User: An arginine on a NIPSNAP domain-containing protein meets both the middle helix and the tail of a 74-residue minibinder. What surrounds it?

The target is: MAVTCLLRYEVRAEHLADFETYGRKWITLVGRFGGEHHGYFLPSEGASDVAYALFTFPSLSAYEAYREQSALDPVCQKLFKQLPDFVTRYDRTFLRPVFDGQEL

The starting binder is: GRLSRDELFELFARQAAENLRPYRRRARRSGSSLSSFERFEQRFQRATAQTLRELGYEDDAEIERLASIAAFAQ

A model of the two together, with the target as the first chain:
């Protein structure tokens, strides 16, 4: 059963541009580990300091494999080091995806 | 002394991999569930906070921030 991850970031406003660059790299990396990335969604002008990302894995087991593999990957490790500079808080919620016209 | 930011997150990445591997072996045998994965992450977050305290970090808010980021990294 597919699982969607909703990532919620409280982002420091002065680092939004750096955070955007960080997010673009993860869109590619999640794909390399077998996920489908749906994009990063950053605050617009005059909005909150909250950003979101969404991606889907075909199963919880596939997501768990991704977590282990990314923890060992040097490119992912370099990105993980940057996150404390951009964000004050980071949370993840697991969701069941429903896509129109498709069976999963 | 404290480790540098880079050294600290290198340590956390190794610890995450070292803890995820046995968790995944167990999950393959007994089944994966969201609740068991979330409990694993909560335990890892608490262990990370304790590691920070043992390394001499004293600011509780900073400890919780860093441990949360380490536990939920992508």
């Amino acid at each position: 059963m597919a699982v969607t991850c909703l990532l919620r970031y409280e982002v420091r406003a002065e680092h939004l541009a750096d955070f955007e660059t960080y997010g673009r790299k993860w869109i590619t990396l999640v794909g390399r580990f077998g996920g489908e990335h749906h994009g990063y969604f950053l605050p617009s002008e005059g909005a909150s300091d909250v950003a979101y990302a969404l991606f889907t894995f075909p199963s919880l087991s596939a997501y768990e494999a991704y977590r282990e593999q990314s923890a060992l990957d040097p490119v992912c490790q370099k990105l993980f080091k940057q996150l404390p500079d951009f964000v004050t808080r980071y949370d993840r919620t697991f969701l069941r995806p429903v896509f129109d016209g498709q069976e999963l | 002394g404290r480790l540098s930011r880079d050294e600290l997150f290198e340590l956390f990445a190794r610890q995450a991999a070292e803890n995820l591997r046995p968790y995944r072996r167990r999950a393959r045998r007994s089944g994966s569930s969201l609740s068991s994965f979330e409990r694993f992450e909560q335990r890892f977050q608490r262990a990370t906070a304790q590691t920070l305290r043992e390394l001499g970090y004293e600011d509780d808010a900073e400890i919780e921030r860093l441990a949360s980021i380490a536990a939920f990294a992508q």

Advisor: That is target R67. Its helix lies against the binder's first and second helices, while the third reaches target P84 and the strand carrying Y90 and R92. All structures and binding effects here are computed rather than measured, and may be mistaken.

User: Each trial mutates the best binder so far, the incumbent. Would F to K at position 37 with A to Q at position 73 make a stronger or weaker candidate?

Advisor: Binder F37 nestles among target Y63, E64, R67 and F94, while binder A73 touches target F80 and hydrogen-bonds to R67 through its backbone. Far weaker, the prediction suggests. No reliable pose emerges. Burying a charge in place of the ring may be costly, but either mutation could be responsible.

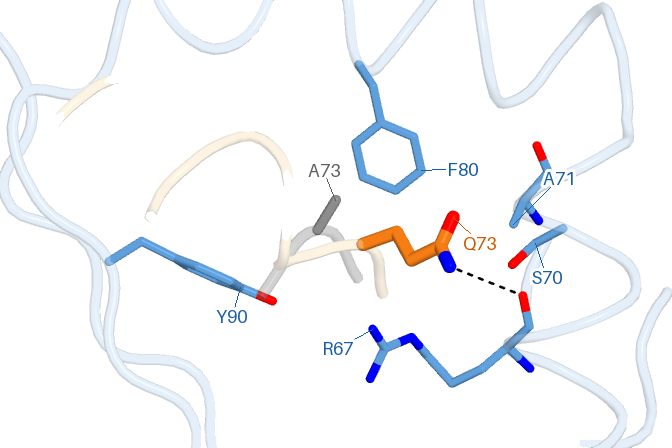
A to Q at position 73 near target R67, F80 and Y90, with the old side chain gray, the new orange and target residues blue. Here and below, any dashes link polar atoms that lie close in one sampled model; the text follows the consensus of the predictions, so the two can differ.

User: Does E to V at position 41 leave binding intact?

Advisor: Binder E41, on the second helix, forms salt bridges with target R67 and R92. No, predicted binding suffers badly, and the binder cannot be placed with confidence. Those arginines probably need a countercharge, which valine cannot supply.

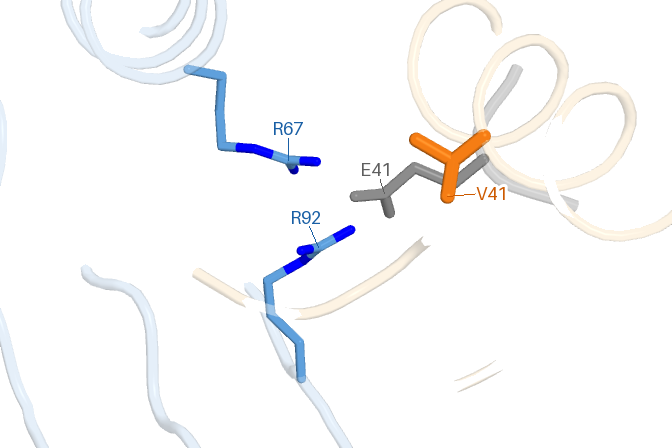
E to V at position 41, with target R67 and R92.

User: Does affinity survive A to L at position 13 with F to Y at position 37?

Advisor: Binder A13 touches target Q77, and binder F37 sits between target Y63 and F94. No, predicted affinity drops sharply, leaving no dependable pose. Tyrosine's hydroxyl may not fit that enclosed spot, though this trial cannot separate the mutations.

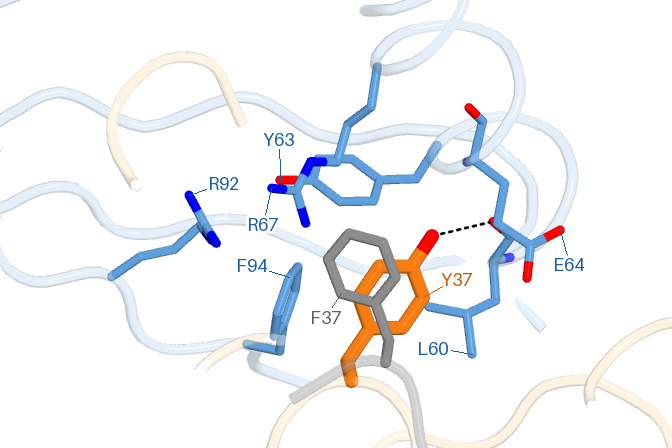
F to Y at position 37, among target Y63, E64, R67 and F94.

User: Would A to F at position 13 alone be stronger or weaker?

Advisor: This first-helix alanine reaches only target Q77. Neither; it is predicted to be equivalent, so the incumbent stays. The ring extends to target F80 and K81, but binder A73 loses its backbone bond to target R67, perhaps cancelling the gain.

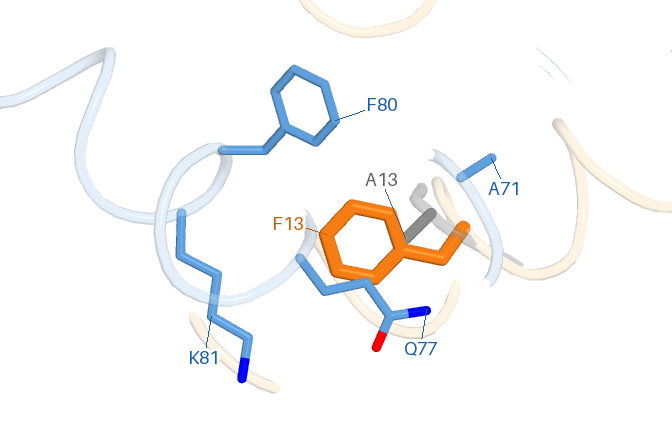
A to F at position 13, with target Q77, F80 and K81.

User: Does Y to R at position 23 leave binding intact?

Advisor: Binder Y23, on the first helix, leans on target E64 and hydrogen-bonds to it. No, modelled binding is severely impaired. Arginine might look suited to a glutamate, but without a trustworthy pose, the contacts offer no explanation.

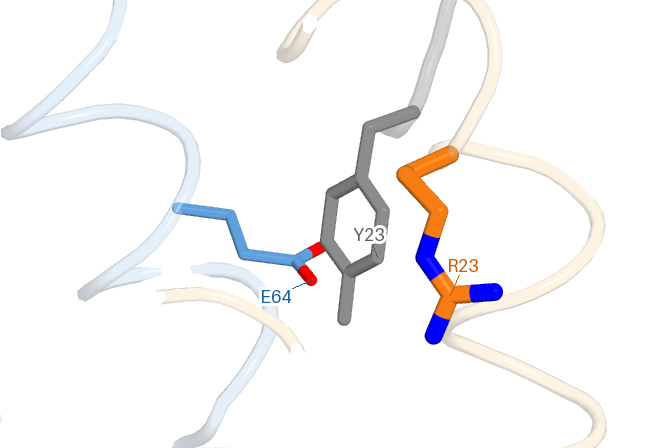
Y to R at position 23, beside target E64.

User: Does E to R at position 38 leave affinity intact?

Advisor: Binder E38, on the second helix, only grazes target F94. Yes, predicted affinity is about the same, and the incumbent stands. Arginine rests against target F94 and hydrogen-bonds to the R92 backbone, though repulsion from that residue's positive charge may offset the benefit.

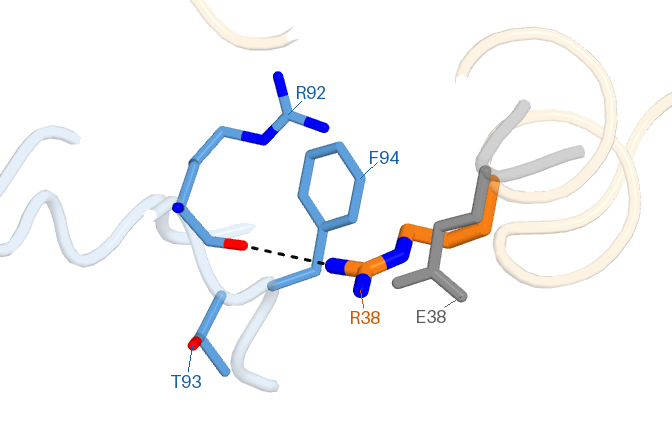
E to R at position 38, with target R92, T93 and F94.

User: Would E to L at position 38 be stronger or weaker?

Advisor: The glutamate again starts at the fringe of target F94. Weaker, by prediction. Leucine does contact F94, but the binder's first helix loses contacts with target Q77, L72 and R67. A local hydrophobic gain may come at the price of shifting the binder.

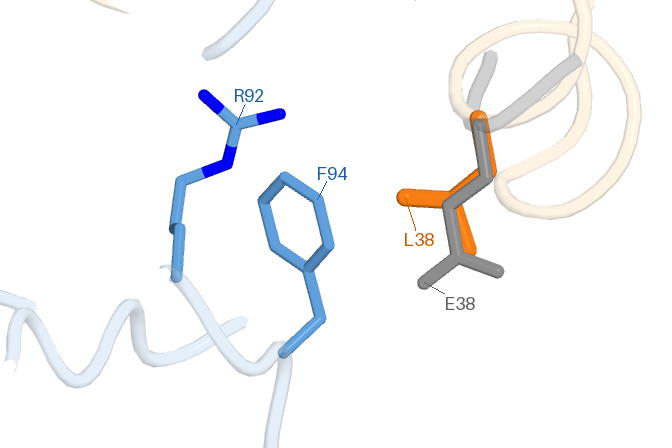
E to L at position 38, near target R92 and F94.

User: Does R to L at position 65 leave binding intact?

Advisor: Binder R65, on the third helix, hydrogen-bonds to the target backbone at P84 and V87, touches T88 and lies near R12. Yes, and predicted binding improves greatly, making this the incumbent. Leucine settles against target P84, V87, T88 and R89, and binder E64 gains a salt bridge with target R89. Relieving repulsion from target R12 while covering nonpolar surface probably outweighs the lost hydrogen bonds.

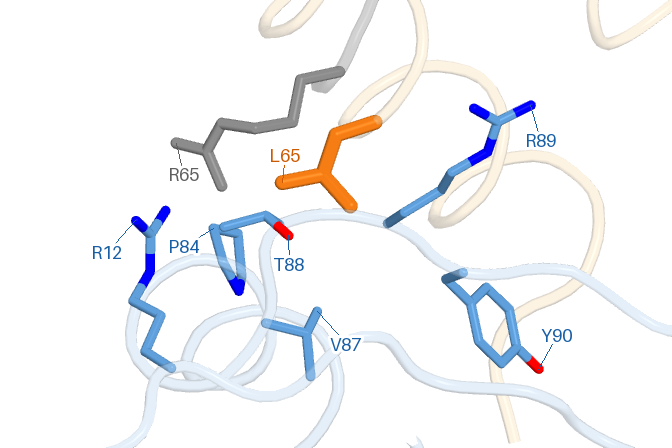
R to L at position 65, among target R12, P84, V87, T88 and R89.

User: With that leucine carried forward, does A to F at position 13 leave affinity intact?

Advisor: Binder A13 still touches target Q77. Yes, computed affinity is about level, and alanine stays. The ring again adds target F80 and K81 as some contacts elsewhere fade, suggesting that extra bulk here is tolerated but earns little.

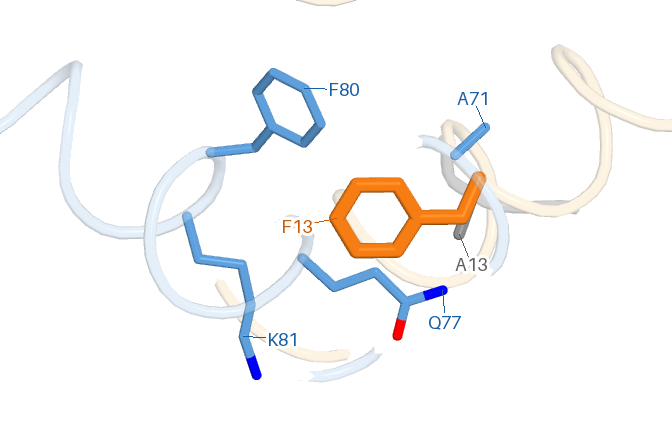
A to F at position 13, beside target Q77, F80 and K81.

User: Would R to Q at position 21 with F to W at position 72 be stronger or weaker?

Advisor: Binder R21 pairs with the charge of target E68. Binder F72 lies against target Y90 and R92, its backbone bonding to Y90. Weaker, the prediction says. Glutamine finds no lasting partner, and tryptophan covers target Y90, D91 and R92 without the backbone bond. Either lost interaction could matter.

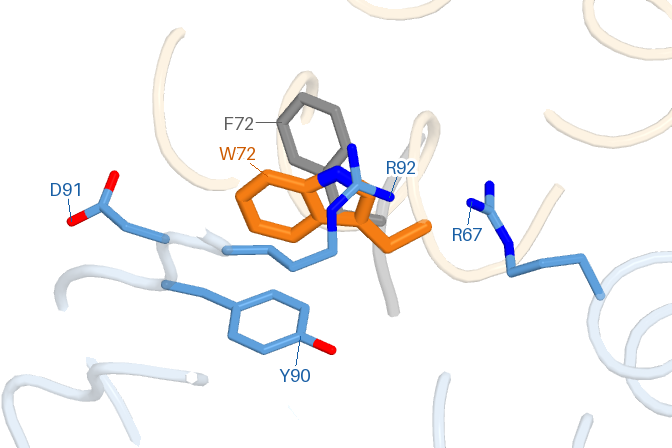
F to W at position 72, with target Y90, D91 and R92.

User: Does S to H at position 32 leave binding intact?

Advisor: Binder S32, in the loop after the first helix, hydrogen-bonds to target E64. Yes, and modelled binding improves, so histidine joins the incumbent. It keeps that bond and also meets target L60 and S61. Its compact polar ring seems to add packing while still satisfying the glutamate.

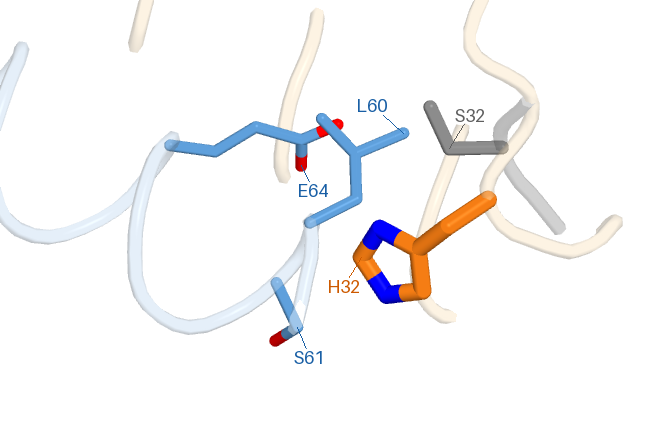
S to H at position 32, with target L60, S61 and E64.

User: Does L to Q at position 20 preserve affinity?

Advisor: Binder L20 lies along target R67 and E68. No, predicted affinity drops. Glutamine makes no consistent contact, and the same helix loses touch with target Q77 and L72. Leucine likely holds that helix in place by covering the carbon stems of the charged side chains.

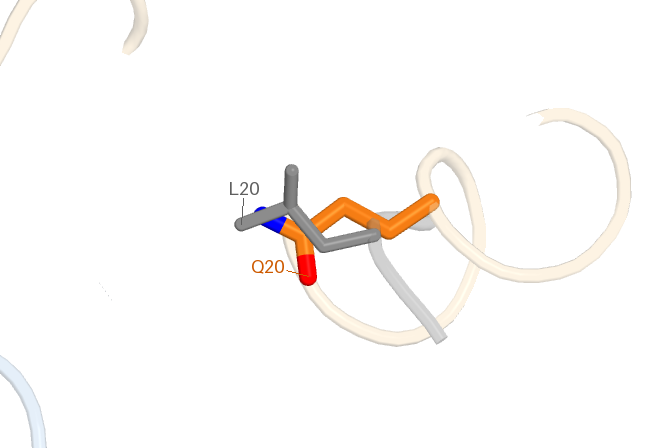
L to Q at position 20, with the old binder overlaid on the new pose and no target residue near enough to draw.

User: Would L to R at position 65 be stronger or weaker?

Advisor: Binder L65 covers target P84, V87, T88 and R89. Far weaker, as modelled. Arginine touches T88 and bonds to the P84 backbone, but brings positive charge back beside target R12. This reversal supports the idea that the patch prefers an uncharged, hydrophobic partner.

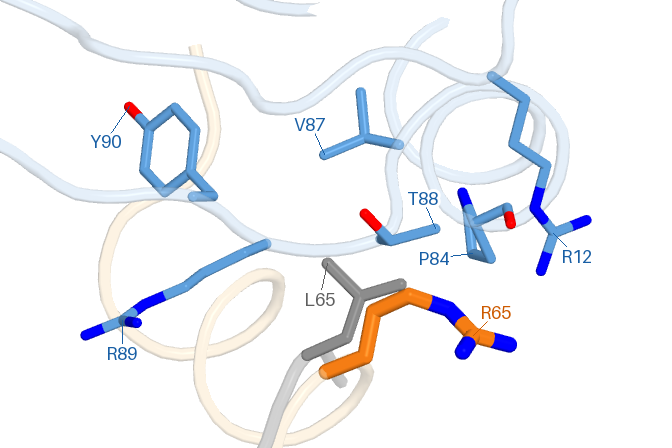
L to R at position 65, near target R12, P84 and T88.

User: Does I to W at position 69 leave binding intact?

Advisor: Binder I69, on the third helix, sits against target L83 and P84. No, predicted binding is much poorer. Tryptophan additionally reaches target F80, K81 and Y90, but binder F9, A13 and A17 lose their respective contacts with target P84, Q77 and L72. The large ring may wedge the first helix away.

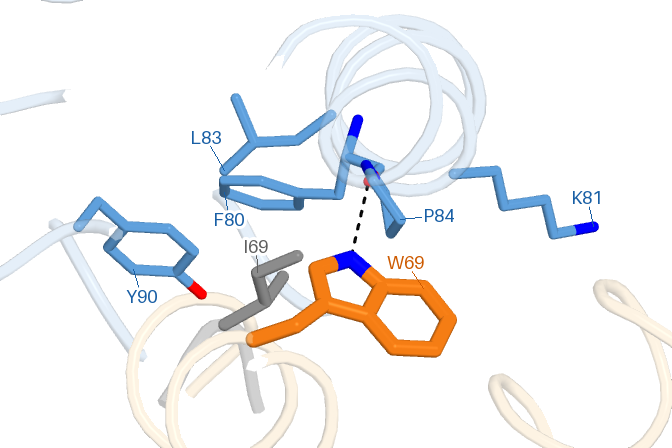
I to W at position 69, among target F80, K81, L83, P84 and Y90.

User: Does H to Y at position 32 leave affinity intact?

Advisor: Binder H32 touches target L60 and S61 and hydrogen-bonds to E64. No, expected affinity falls steeply. Tyrosine contacts S61 and E64 without that bond, and first-helix contacts slip. Serine and histidine both make the bond, so tyrosine may be too long to position its donor.

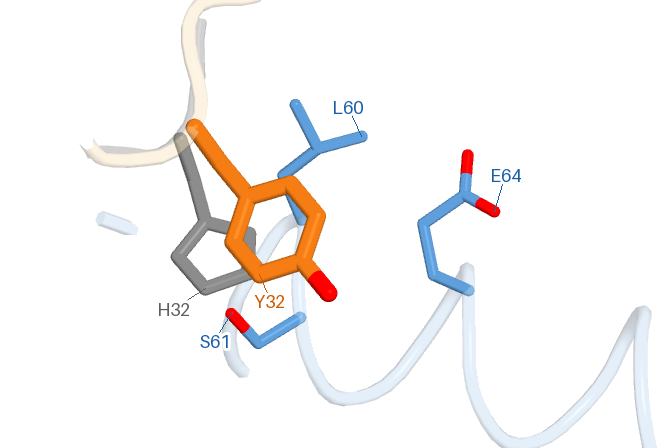
H to Y at position 32, beside target L60, S61 and E64.

User: Would A to K at position 13 with I to L at position 69 be stronger or weaker?

Advisor: Binder A13 meets target Q77, and binder I69 meets target L83 and P84. Much weaker, by prediction. Lysine scarcely reaches Q77, while leucine keeps isoleucine's partners, yet the first helix loses contacts. Lysine's charge near target K81 or leucine's different branching could be the cause; neither is isolated.

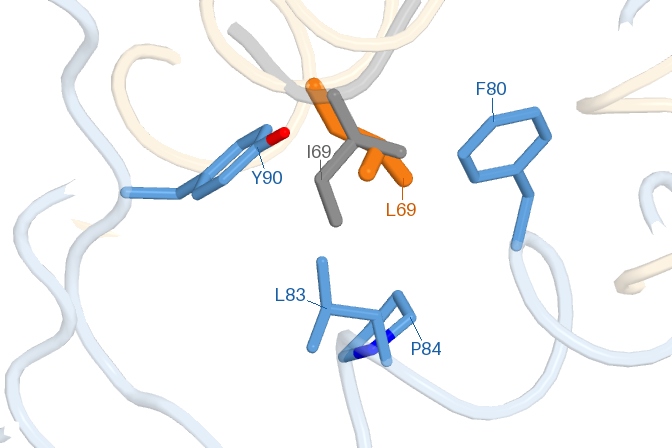
I to L at position 69, with target L83 and P84.

User: Does F to L at position 72 with A to G at position 73 leave binding intact?

Advisor: Binder F72 now touches target R92. Binder A73 contacts target R67 and F80, with a backbone bond to Y90. Yes, and predicted binding improves, so both enter the incumbent. The leucine's backbone hydrogen-bonds to target R67 and R92, and glycine keeps the Y90 bond. A smaller, more flexible end may let the main chain approach the arginines, though the credit belongs to the pair.

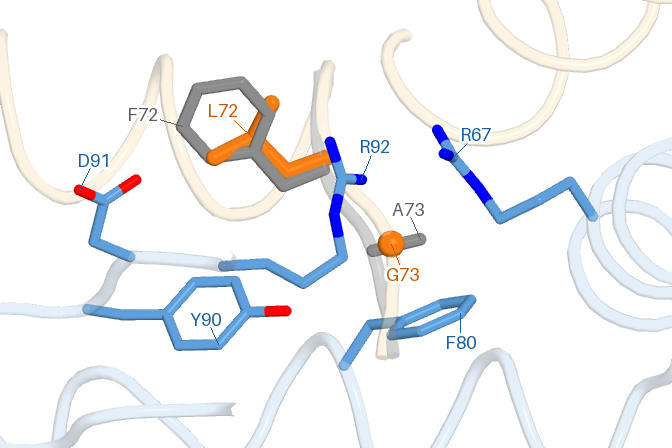
F to L at position 72 and A to G at position 73, with target R67, F80, Y90 and R92.

User: Does affinity survive F to H at position 9 with E to D at position 41?

Advisor: Binder F9 rests on target F80, K81 and P84, while binder E41 bridges target R67 and R92. No, computed affinity drops heavily. Histidine touches target Q77 and K81 and bonds to the Q77 backbone, but leaves F80 and P84. Aspartate keeps the salt bridges. Lost hydrophobic packing is a plausible cause, although the shorter acid may also contribute.

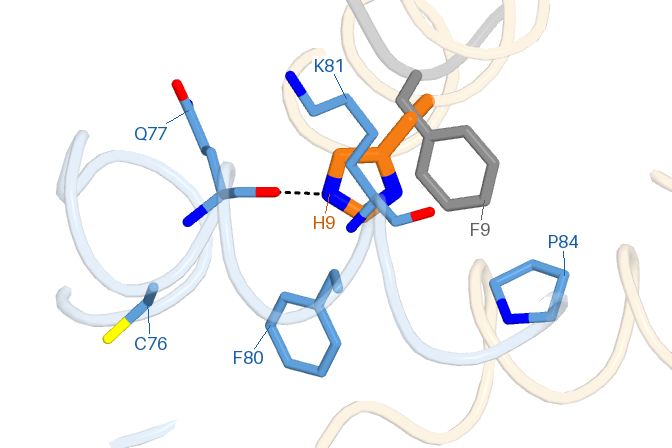
F to H at position 9, near target Q77, F80, K81 and P84.

User: Which design comes out best, and what does this target want?

Advisor: The best carries S to H at position 32, R to L at position 65, F to L at position 72 and A to G at position 73. It is predicted to bind far better than the start, with a confidently modelled interface.

Its sequence is: GRLSRDELFELFARQAAENLRPYRRRARRSGHSLSSFERFEQRFQRATAQTLRELGYEDDAEIELLASIAALGQ

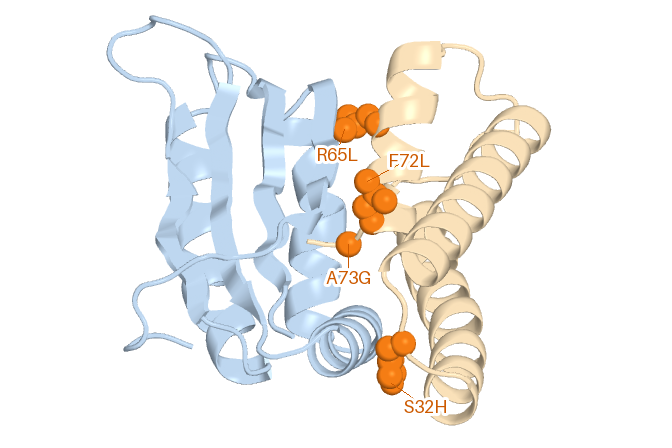
The whole final complex, with the target pale blue, the binder pale orange and side chains that differ from the start as orange spheres.

The predictions favor hydrophobic side chains around target P84, supplied by binder F9, L65 and I69, with the clearest evidence for L65. Around target R67, they favor an acid at binder position 41 and leucine at 20, and probably phenylalanine at 37, although that residue, like F9, changes only alongside another. Position 32 suits a compact hydrogen-bond donor for target E64. Leucine and glycine together suit positions 72 and 73, where the binder's backbone makes the bonds. Binder Q74 hydrogen-bonds to target Y9 and Y22, but its importance is untested.

The predictions disfavor positive charge at binder position 65, valine at 41, arginine at 23, leucine at 38, glutamine at 20 and oversized rings at 32 or 69. Phenylalanine at 13 and arginine at 38 bring no clear gain. Added contact appears worthwhile only when the binder's first helix stays seated against the target.